# Side-chain changes in a minibinder against a NUDIX hydrolase

The target is a NUDIX hydrolase from Clostridiales Family XVII, Incertae Sedis.

Target sequence: MAKDSETNDFVQWRHAPASQWKFCPLCGQPLSAHEWDGKERRYCQHCGFVYWERALPAAAVLVYEPRQQQIVLVTRRYPPAVGGLTLPGGGVEFGESVAQAAIREVKEETGLDVVLDRQFGTWSTPTNETIISFFLGHPVGGSLRAGTDAADAQYFSLDQAPSLVFSLHDRVLQLFRTEMRMAFHLPTDGQGS

Starting minibinder sequence: DPSTAEMAEVMQRIVEGSKNASDADVKRYLAQFLEAVANGASPEEVQKLFRKLWLALYGNFAR

Here is the predicted structure of the unmutated complex.
Amino acid sequence: MAKDSETNDFVQWRHAPASQWKFCPLCGQPLSAHEWDGKERRYCQHCGFVYWERALPAAAVLVYEPRQQQIVLVTRRYPPAVGGLTLPGGGVEFGESVAQAAIREVKEETGLDVVLDRQFGTWSTPTNETIISFFLGHPVGGSLRAGTDAADAQYFSLDQAPSLVFSLHDRVLQLFRTEMRMAFHLPTDGQGS
Amino acid sequence: DPSTAEMAEVMQRIVEGSKNASDADVKRYLAQFLEAVANGASPEEVQKLFRKLWLALYGNFAR
């Protein structure tokens, strides 16, 4: 292999602060610092390109199978938190809606085809580097399997599911579990709805 | 076990999600739920009304 698949290539694709961008992606000339509206931004004096540092958009899905009262969780293959459990999800790509990204990520990571039932909420990660829209959805096809970006994909009982490794994912799971308990008195009666 | 604060957050989120609904049952159960909370109704009555509101919003979700 001409390219090393270790973390060095992965590091080069991580977010870098705007101050580390040296050259204009449009014309190749060096970027300068310039103040706009009280903020210093990198821009190209040659062609007018401005580097706008933005939080990244992402989507995640609480995939709920209502007949078995189970959710789908994935085991992380890559940092951060390798081996931790999360809701399926990932970044929104250019050219797709956040709902399309949600459905695509579930298919890629779990093999399942899902229909989204509602948007559950949108939050910023604690570092404000990512904005995540969470959806509730249910499977309508496909077969559960881990995708290339996940080490595993499994059903868990909603009531017995473990804590999730990311605080926002865990909050969403806990809020949904509480919502279902309030709607149905599900787990302590020995039978769900 | 869900805390009192967690249950309150769930109720608040369902109320906020109900405000722009056009469905007549959603509007009716939302009004009844809010009135019961304002009047200090028992936890059992509040939960009963929450369930009716929830089913009007999401009953086709099959829960």
């Amino acid at each position: 292999m001409a390219k090393d698949s270790e973390t060095n290539d992965f590091v080069q694709w991580r977010h870098a602060p705007a101050s580390q961008w040296k050259f204009c992606p449009l014309c190749g000339q060096p970027l300068s610092a310039h103040e706009w509206d009280g903020k210093e931004r990198r821009y190209c004096q040659h062609c007018g390109f401005v580097y706008w540092e933005r939080a990244l958009p992402a989507a995640a899905v609480l995939v709920y199978e209502p007949r078995q009262q189970q959710i789908v969780l994935v085991t992380r293959r890559y940092p951060p938190a390798v081996g931790g459990l999360t809701l399926p999800g990932g970044g929104v790509e250019f050219g797709e809606s956040v709902a399309q990204a949600a459905i695509r990520e579930v298919k890629e990571e779990t093999g399942l085809d899902v229909v989204l039932d509602r948007q559950f909420g949108t939050w910023s990660t604690p570092t404000n580097e990512t904005i995540i829209s969470f959806f509730l959805g249910h499977p309508v096809g496909g077969s559960l399997r881990a995708g290339t970006d996940a080490a595993d994909a499994q059903y868990f009982s909603l009531d017995q599911a473990p804590s999730l490794v990311f605080s926002l994912h865990d909050r969403v799971l806990q809020l949904f579990r509480t919502e279902m308990r309030m709607a149905f008195h599900l787990p302590t009666d020995g039978q769900g709805s | 076990d869900p805390s009192t604060a967690e249950m309150a957050e769930v109720m608040q989120r369902i109320v906020e999600g109900s405000k722009n609904a056009s469905d007549a049952d959603v509007k009716r159960y939302l009004a009844q739920f809010l009135e019961a909370v304002a009047n200090g109704a028992s936890p059992e009555e509040v939960q009963k009304l929450f369930r009716k509101l929830w089913l009007a919003l999401y009953g086709n979700f099959a829960r």

Every structure here, and every gain, loss or tie, is estimated by computation rather than measured.

## Design 1

With p.Glu6Gln/p.Tyr58Asp, the design is expected to be a much weaker binder than the parent (the best design so far, here the starting one). In binder helix 1, Gln6 loses the hydrogen bond that glutamate makes to target Thr178. In helix 3, Asp58 replaces tyrosine's hydrogen bond to target Arg118 with a salt bridge, but sits near the target's negatively charged Glu179. Repulsion and the loss of the ring may outweigh the new charge pair.

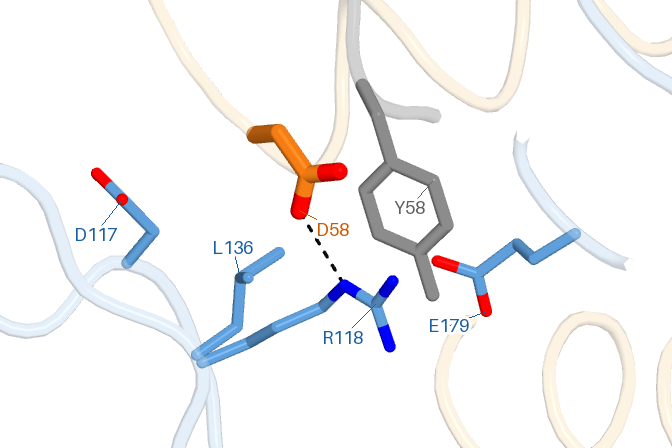
The p.Tyr58Asp change near target Arg118 and Glu179, with the old side chain gray, the new one orange and target residues blue. Dashes in these pictures mark polar contacts in a single prediction; the description keeps to bonds found in a majority of the models.

## Design 2

The pair p.Val10His/p.Phe50Met underperforms in silico. Val10, in helix 1, fits against target Thr178, Glu179 and Met182. Histidine instead hydrogen-bonds to Glu179 and meets target Phe120 and Leu175, while Met50, in helix 3, retains contact with Met182. The binder shifts, and its Glu9 loses a salt bridge to target Arg171, suggesting that histidine is too bulky here.

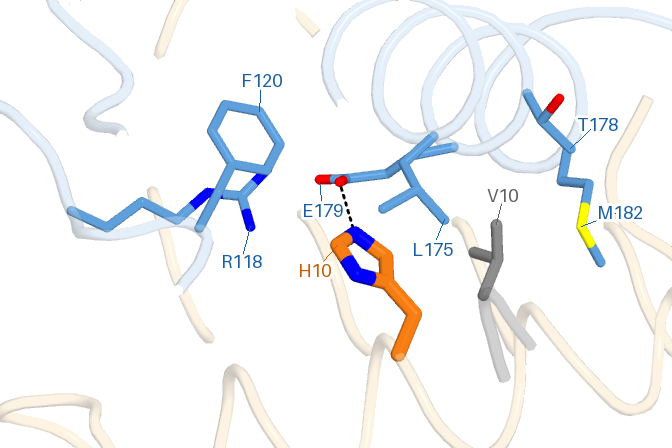
The p.Val10His change among target Phe120, Leu175, Thr178, Glu179 and Met182.

## Design 3

Introducing p.Pro2Asn/p.Arg51Val is expected to give a weaker binder. Pro2, in the N-terminal loop, rests against target Thr178, whereas asparagine finds no lasting partner. Arg51, in helix 3, lies along target Ala183 and His185 and hydrogen-bonds to the latter; the short valine only grazes target Met182. Either loss could be responsible.

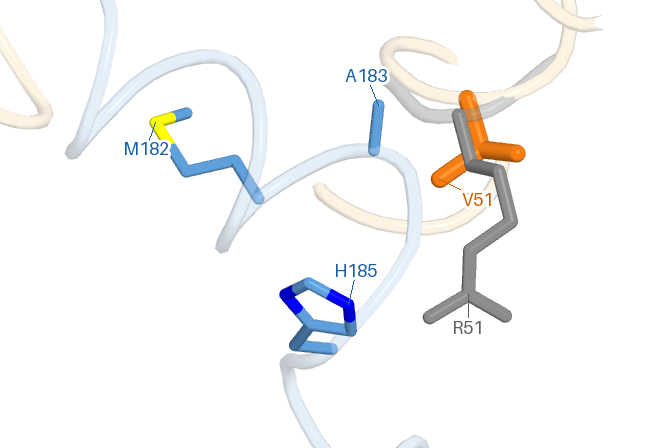
The p.Arg51Val change beside target Met182, Ala183 and His185.

## Design 4

The p.Arg13Glu/p.Arg51Gln design underperforms the parent in silico. Arg13, in helix 1, donates a hydrogen bond to the backbone of target Phe120 and lies against that residue and Trp123. Glutamate is shorter, cannot donate that bond and scarcely reaches the surface. Gln51 exchanges the bond to target His185 for one to the Ala183 backbone, which apparently does not compensate.

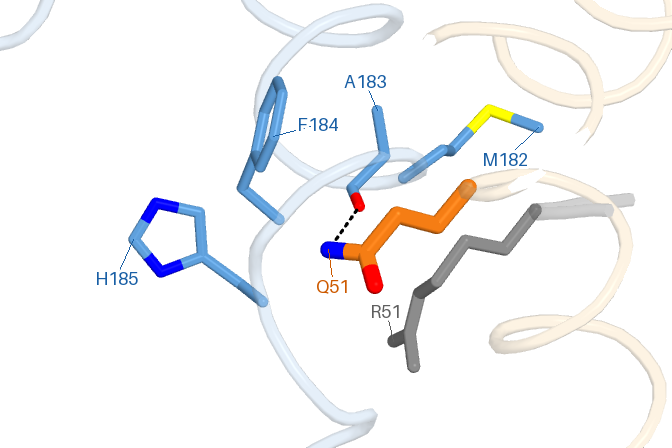
The p.Arg51Gln change near target Ala183, Phe184 and His185.

## Design 5

A far weaker binder is expected from p.Ile14Thr/p.Phe50Asp. No reliable binding arrangement emerges, so the new contacts are unknown. In the parent, Ile14 of helix 1 only brushes target Arg118 and Glu179, while Phe50 lies against target Met182. A charge at this nonpolar contact is a plausible cause, although threonine may also destabilize its helix.

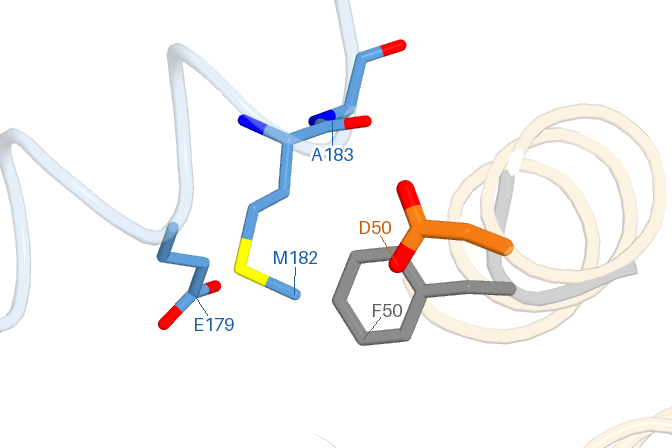
The p.Phe50Asp change superimposed on the parent's pose, near target Glu179, Met182 and Ala183.

## Design 6

In silico, p.Trp54His/p.Leu55Ile performs about as well as the parent, which is retained. Both positions lie in helix 3. Like tryptophan, His54 offers a ring with an NH group, preserving the hydrogen bond to target Glu179 and contact with Ala183 and Phe184, though not Met180. Ile55 gives up leucine's contact with target Phe184 without an evident net cost.

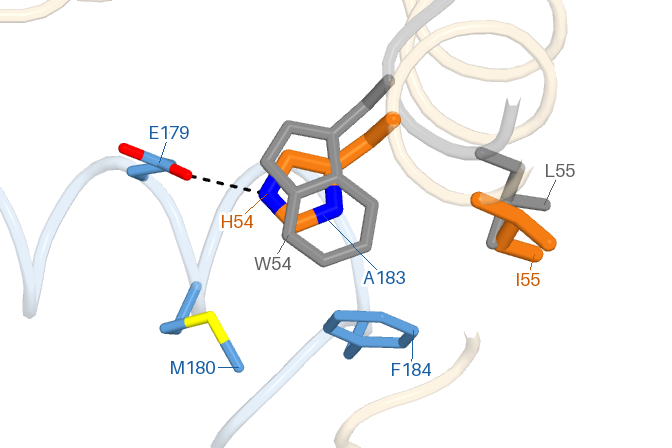
The p.Trp54His/p.Leu55Ile changes facing target Glu179, Met180, Ala183 and Phe184.

## Design 7

The combination p.Phe50Lys/p.Arg63Ala underperforms by a wide margin in silico. Again, the binder cannot be placed with confidence. Alanine removes the C-terminal side chain that touches target Phe184, and lysine puts a charge where phenylalanine meets target Met182. Together with design 5, this suggests that position 50 tolerates neither charge, though neither is tested alone.

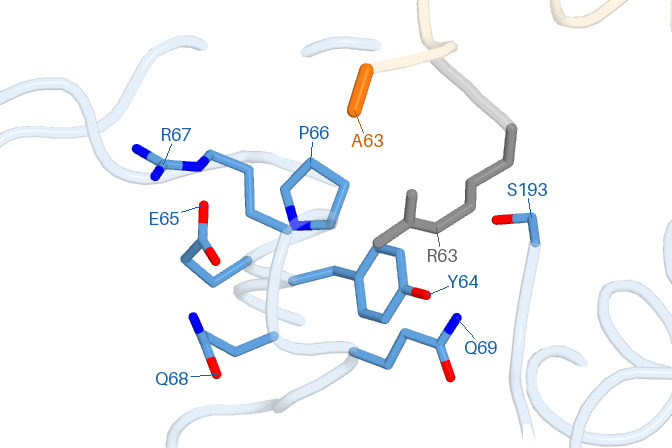
The p.Arg63Ala change overlaid on the parent's pose, near target Tyr64, Glu65, Pro66 and Arg67.

## Design 8

With p.Met7Gln/p.Tyr58Phe, expected binding is essentially unchanged, and the parent stays. Gln7, in helix 1, is long enough to touch target Met182 as methionine does. Phe58 lacks the hydroxyl that bonds to target Arg118 but still lies against that side chain. The ring therefore seems to matter more than the hydrogen bond.

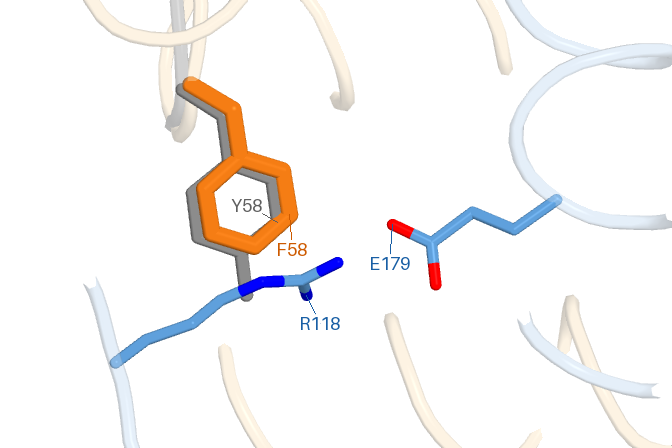
The p.Tyr58Phe change beside target Arg118 and Glu179.

## Design 9

The p.Phe50Leu/p.Arg63Lys design roughly matches the parent in silico and is not adopted. Leu50 maintains contact with target Met182 and adds Ala183, so a nonpolar side chain seems sufficient without being aromatic. Lys63 loses the contact with target Phe184. That loss appears tolerable, which points further toward Lys50 as the problem in design 7.

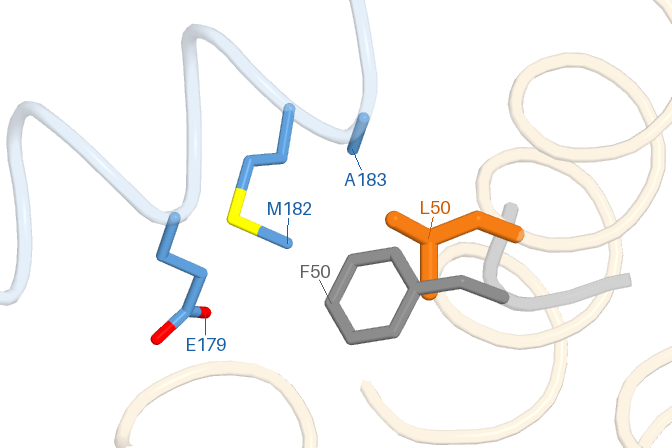
The p.Phe50Leu change near target Glu179, Met182 and Ala183.

## Design 10

For p.Arg51Tyr/p.Tyr58His, the expectation is a weaker binder. Tyr51 touches target Phe184 but gives up Ala183 and His185, including the hydrogen bond. His58 preserves both kinds of interaction with target Arg118, making position 51 the likelier cause. Binder Arg13 also loses its close fit against target Phe120, which may contribute.

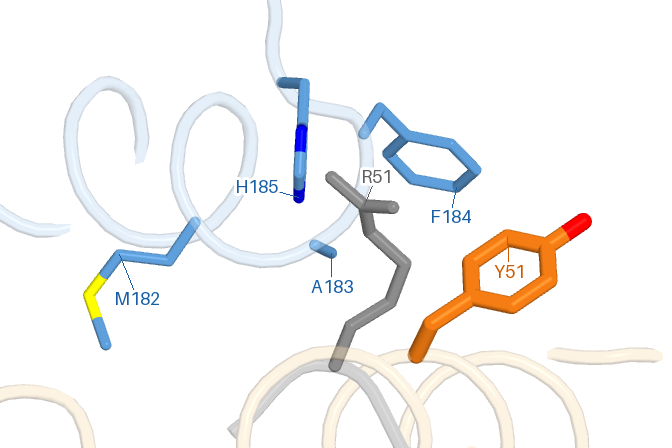
The p.Arg51Tyr change beside target Ala183, Phe184 and His185.

## Design 11

The changes p.Arg13Asn/p.Phe61Tyr yield a design that underperforms in silico. Tyr61, in the C-terminal loop, keeps phenylalanine's contacts with target Asp117 and Leu136 and adds Tyr64 and His138. Asn13, however, loses the bond to the target Phe120 backbone and the contact with Trp123. A broader footprint at the tail apparently cannot replace arginine's reach.

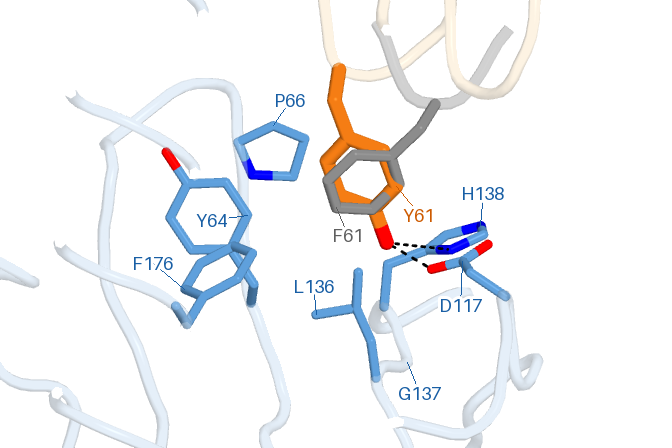
The p.Phe61Tyr change among target Tyr64, Asp117, Leu136 and His138.

## Design 12

The p.Asp1Glu/p.Tyr58Phe design is expected to bind about as well as the parent, which remains in place. At the binder's N-terminus, either acid only skims target Arg181. Phe58 again rests against target Arg118, supporting the inference that the tyrosine hydroxyl is dispensable.

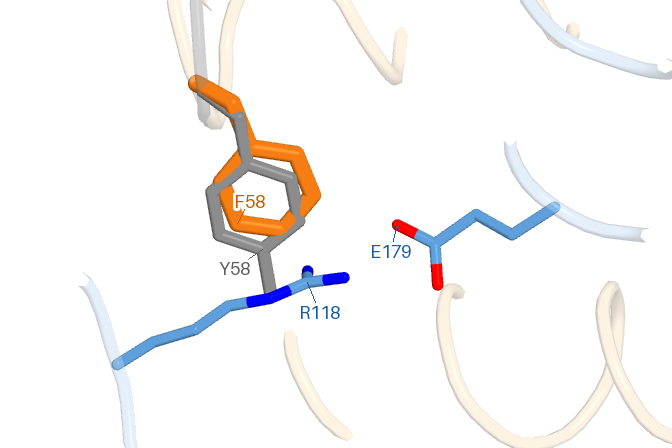
The p.Tyr58Phe change with target Arg118 and Glu179.

## Design 13

Combining p.Arg13Ala/p.Arg51Val gives an expected weaker binder. Ala13 hardly reaches target Phe120, and Val51 touches target Ala183 but not His185, so both arginines' hydrogen bonds disappear. Every design replacing either arginine has fared worse, suggesting that length and hydrogen-bond donation matter, although each carries a second change.

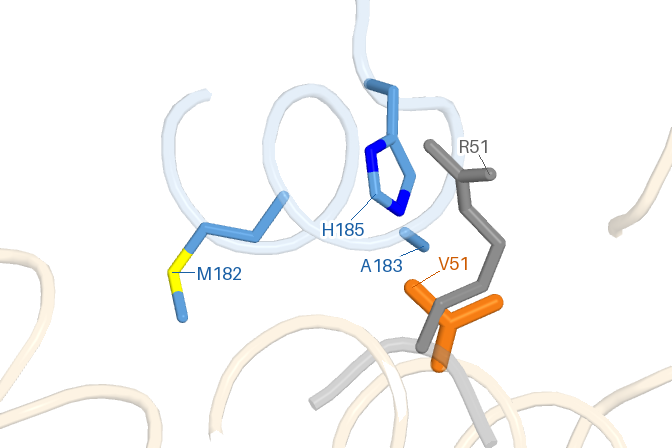
The p.Arg51Val change near target Met182, Ala183 and His185.

## Design 14

The p.Leu55Phe/p.Phe61Thr design outperforms the parent in silico and becomes the new parent. Phe55 meets target Phe184, as leucine does, and may offer it a broader, aromatic surface. Thr61 loses target Leu136 and only brushes Asp117, so a ring there appears unnecessary. The contacts alone do not explain the gain or show which change supplies it.

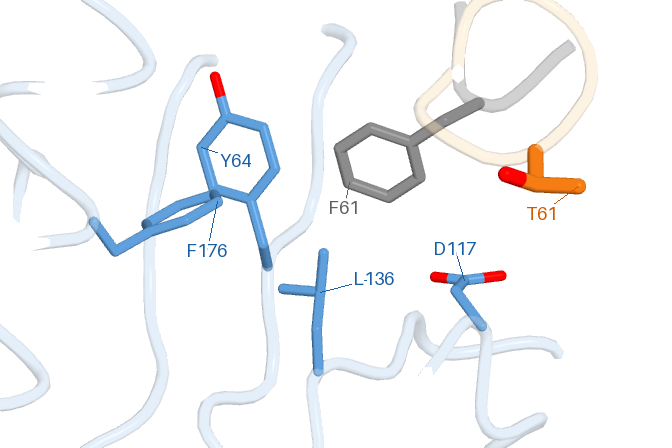
The p.Phe61Thr change near target Tyr64, Asp117, Leu136 and Phe176.

## Design 15

Adding p.Thr4Pro/p.Gly17Gln to the new parent is expected to produce a stronger binder, and both changes are kept. Position 4 makes no persistent target contact before or after, and Gln17 only grazes target Gln119 and Phe120, where glycine has no stable contact. The benefit may instead arise within helix 1: proline often suits a helix's first turn, and glutamine favors helices more than glycine does.

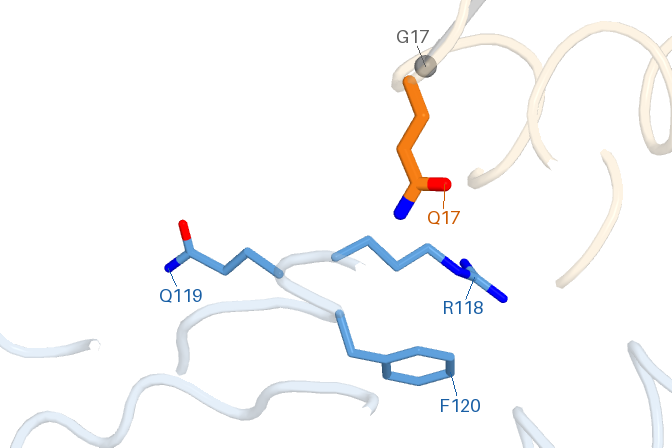
The p.Gly17Gln change beside target Arg118, Gln119 and Phe120.

## The resulting minibinder

Design 15 is the best overall. It carries p.Thr4Pro/p.Gly17Gln/p.Leu55Phe/p.Phe61Thr, outperforms the starting design in silico and has a confidently predicted interface.

Final sequence: DPSPAEMAEVMQRIVEQSKNASDADVKRYLAQFLEAVANGASPEEVQKLFRKLWFALYGNTAR

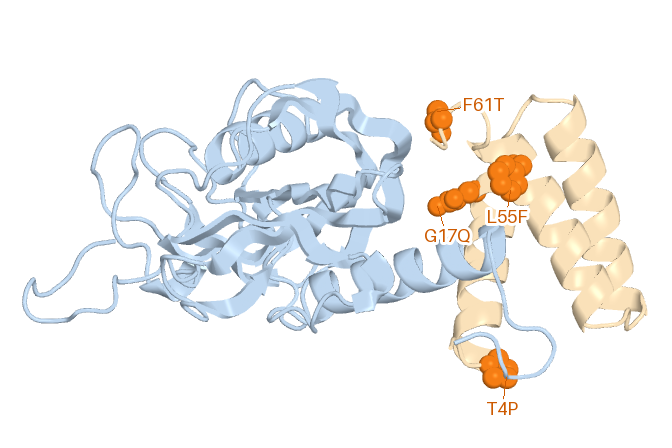
The final complex, with the target pale blue, the binder pale orange and side chains that differ from the start shown as orange spheres.

## What the predictions favor

The predictions favor covering the target helix from Arg171 to Phe184 and the neighboring strand residues. Around target Met182, binder Met7, Val10, Met11 and Phe50 form a nonpolar patch. Position 10 seems to need a compact side chain, and position 50 a sizable hydrophobic one such as phenylalanine or leucine. Position 54 suits a ring that donates a hydrogen bond to target Glu179, Phe55 meets target Phe184, and position 58 suits an aromatic ring against target Arg118.

Long polar side chains complete the modelled interface. Binder Glu9 pairs with target Arg171, and Arg13 reaches the target's Phe120 backbone and Trp123. Binder Arg51 also appears worth keeping, although its hydrogen bond goes to the target Met182 backbone in the final model, rather than to His185.

The predictions argue against a charge at binder position 50, an acid at 58, bulk at 10 and replacement of Arg13 or Arg51. Positions 61 and 63 appear more permissive, and helix-friendly residues at 4 and 17 may help with little direct contact. Because every design alters two residues, these individual preferences remain inferences.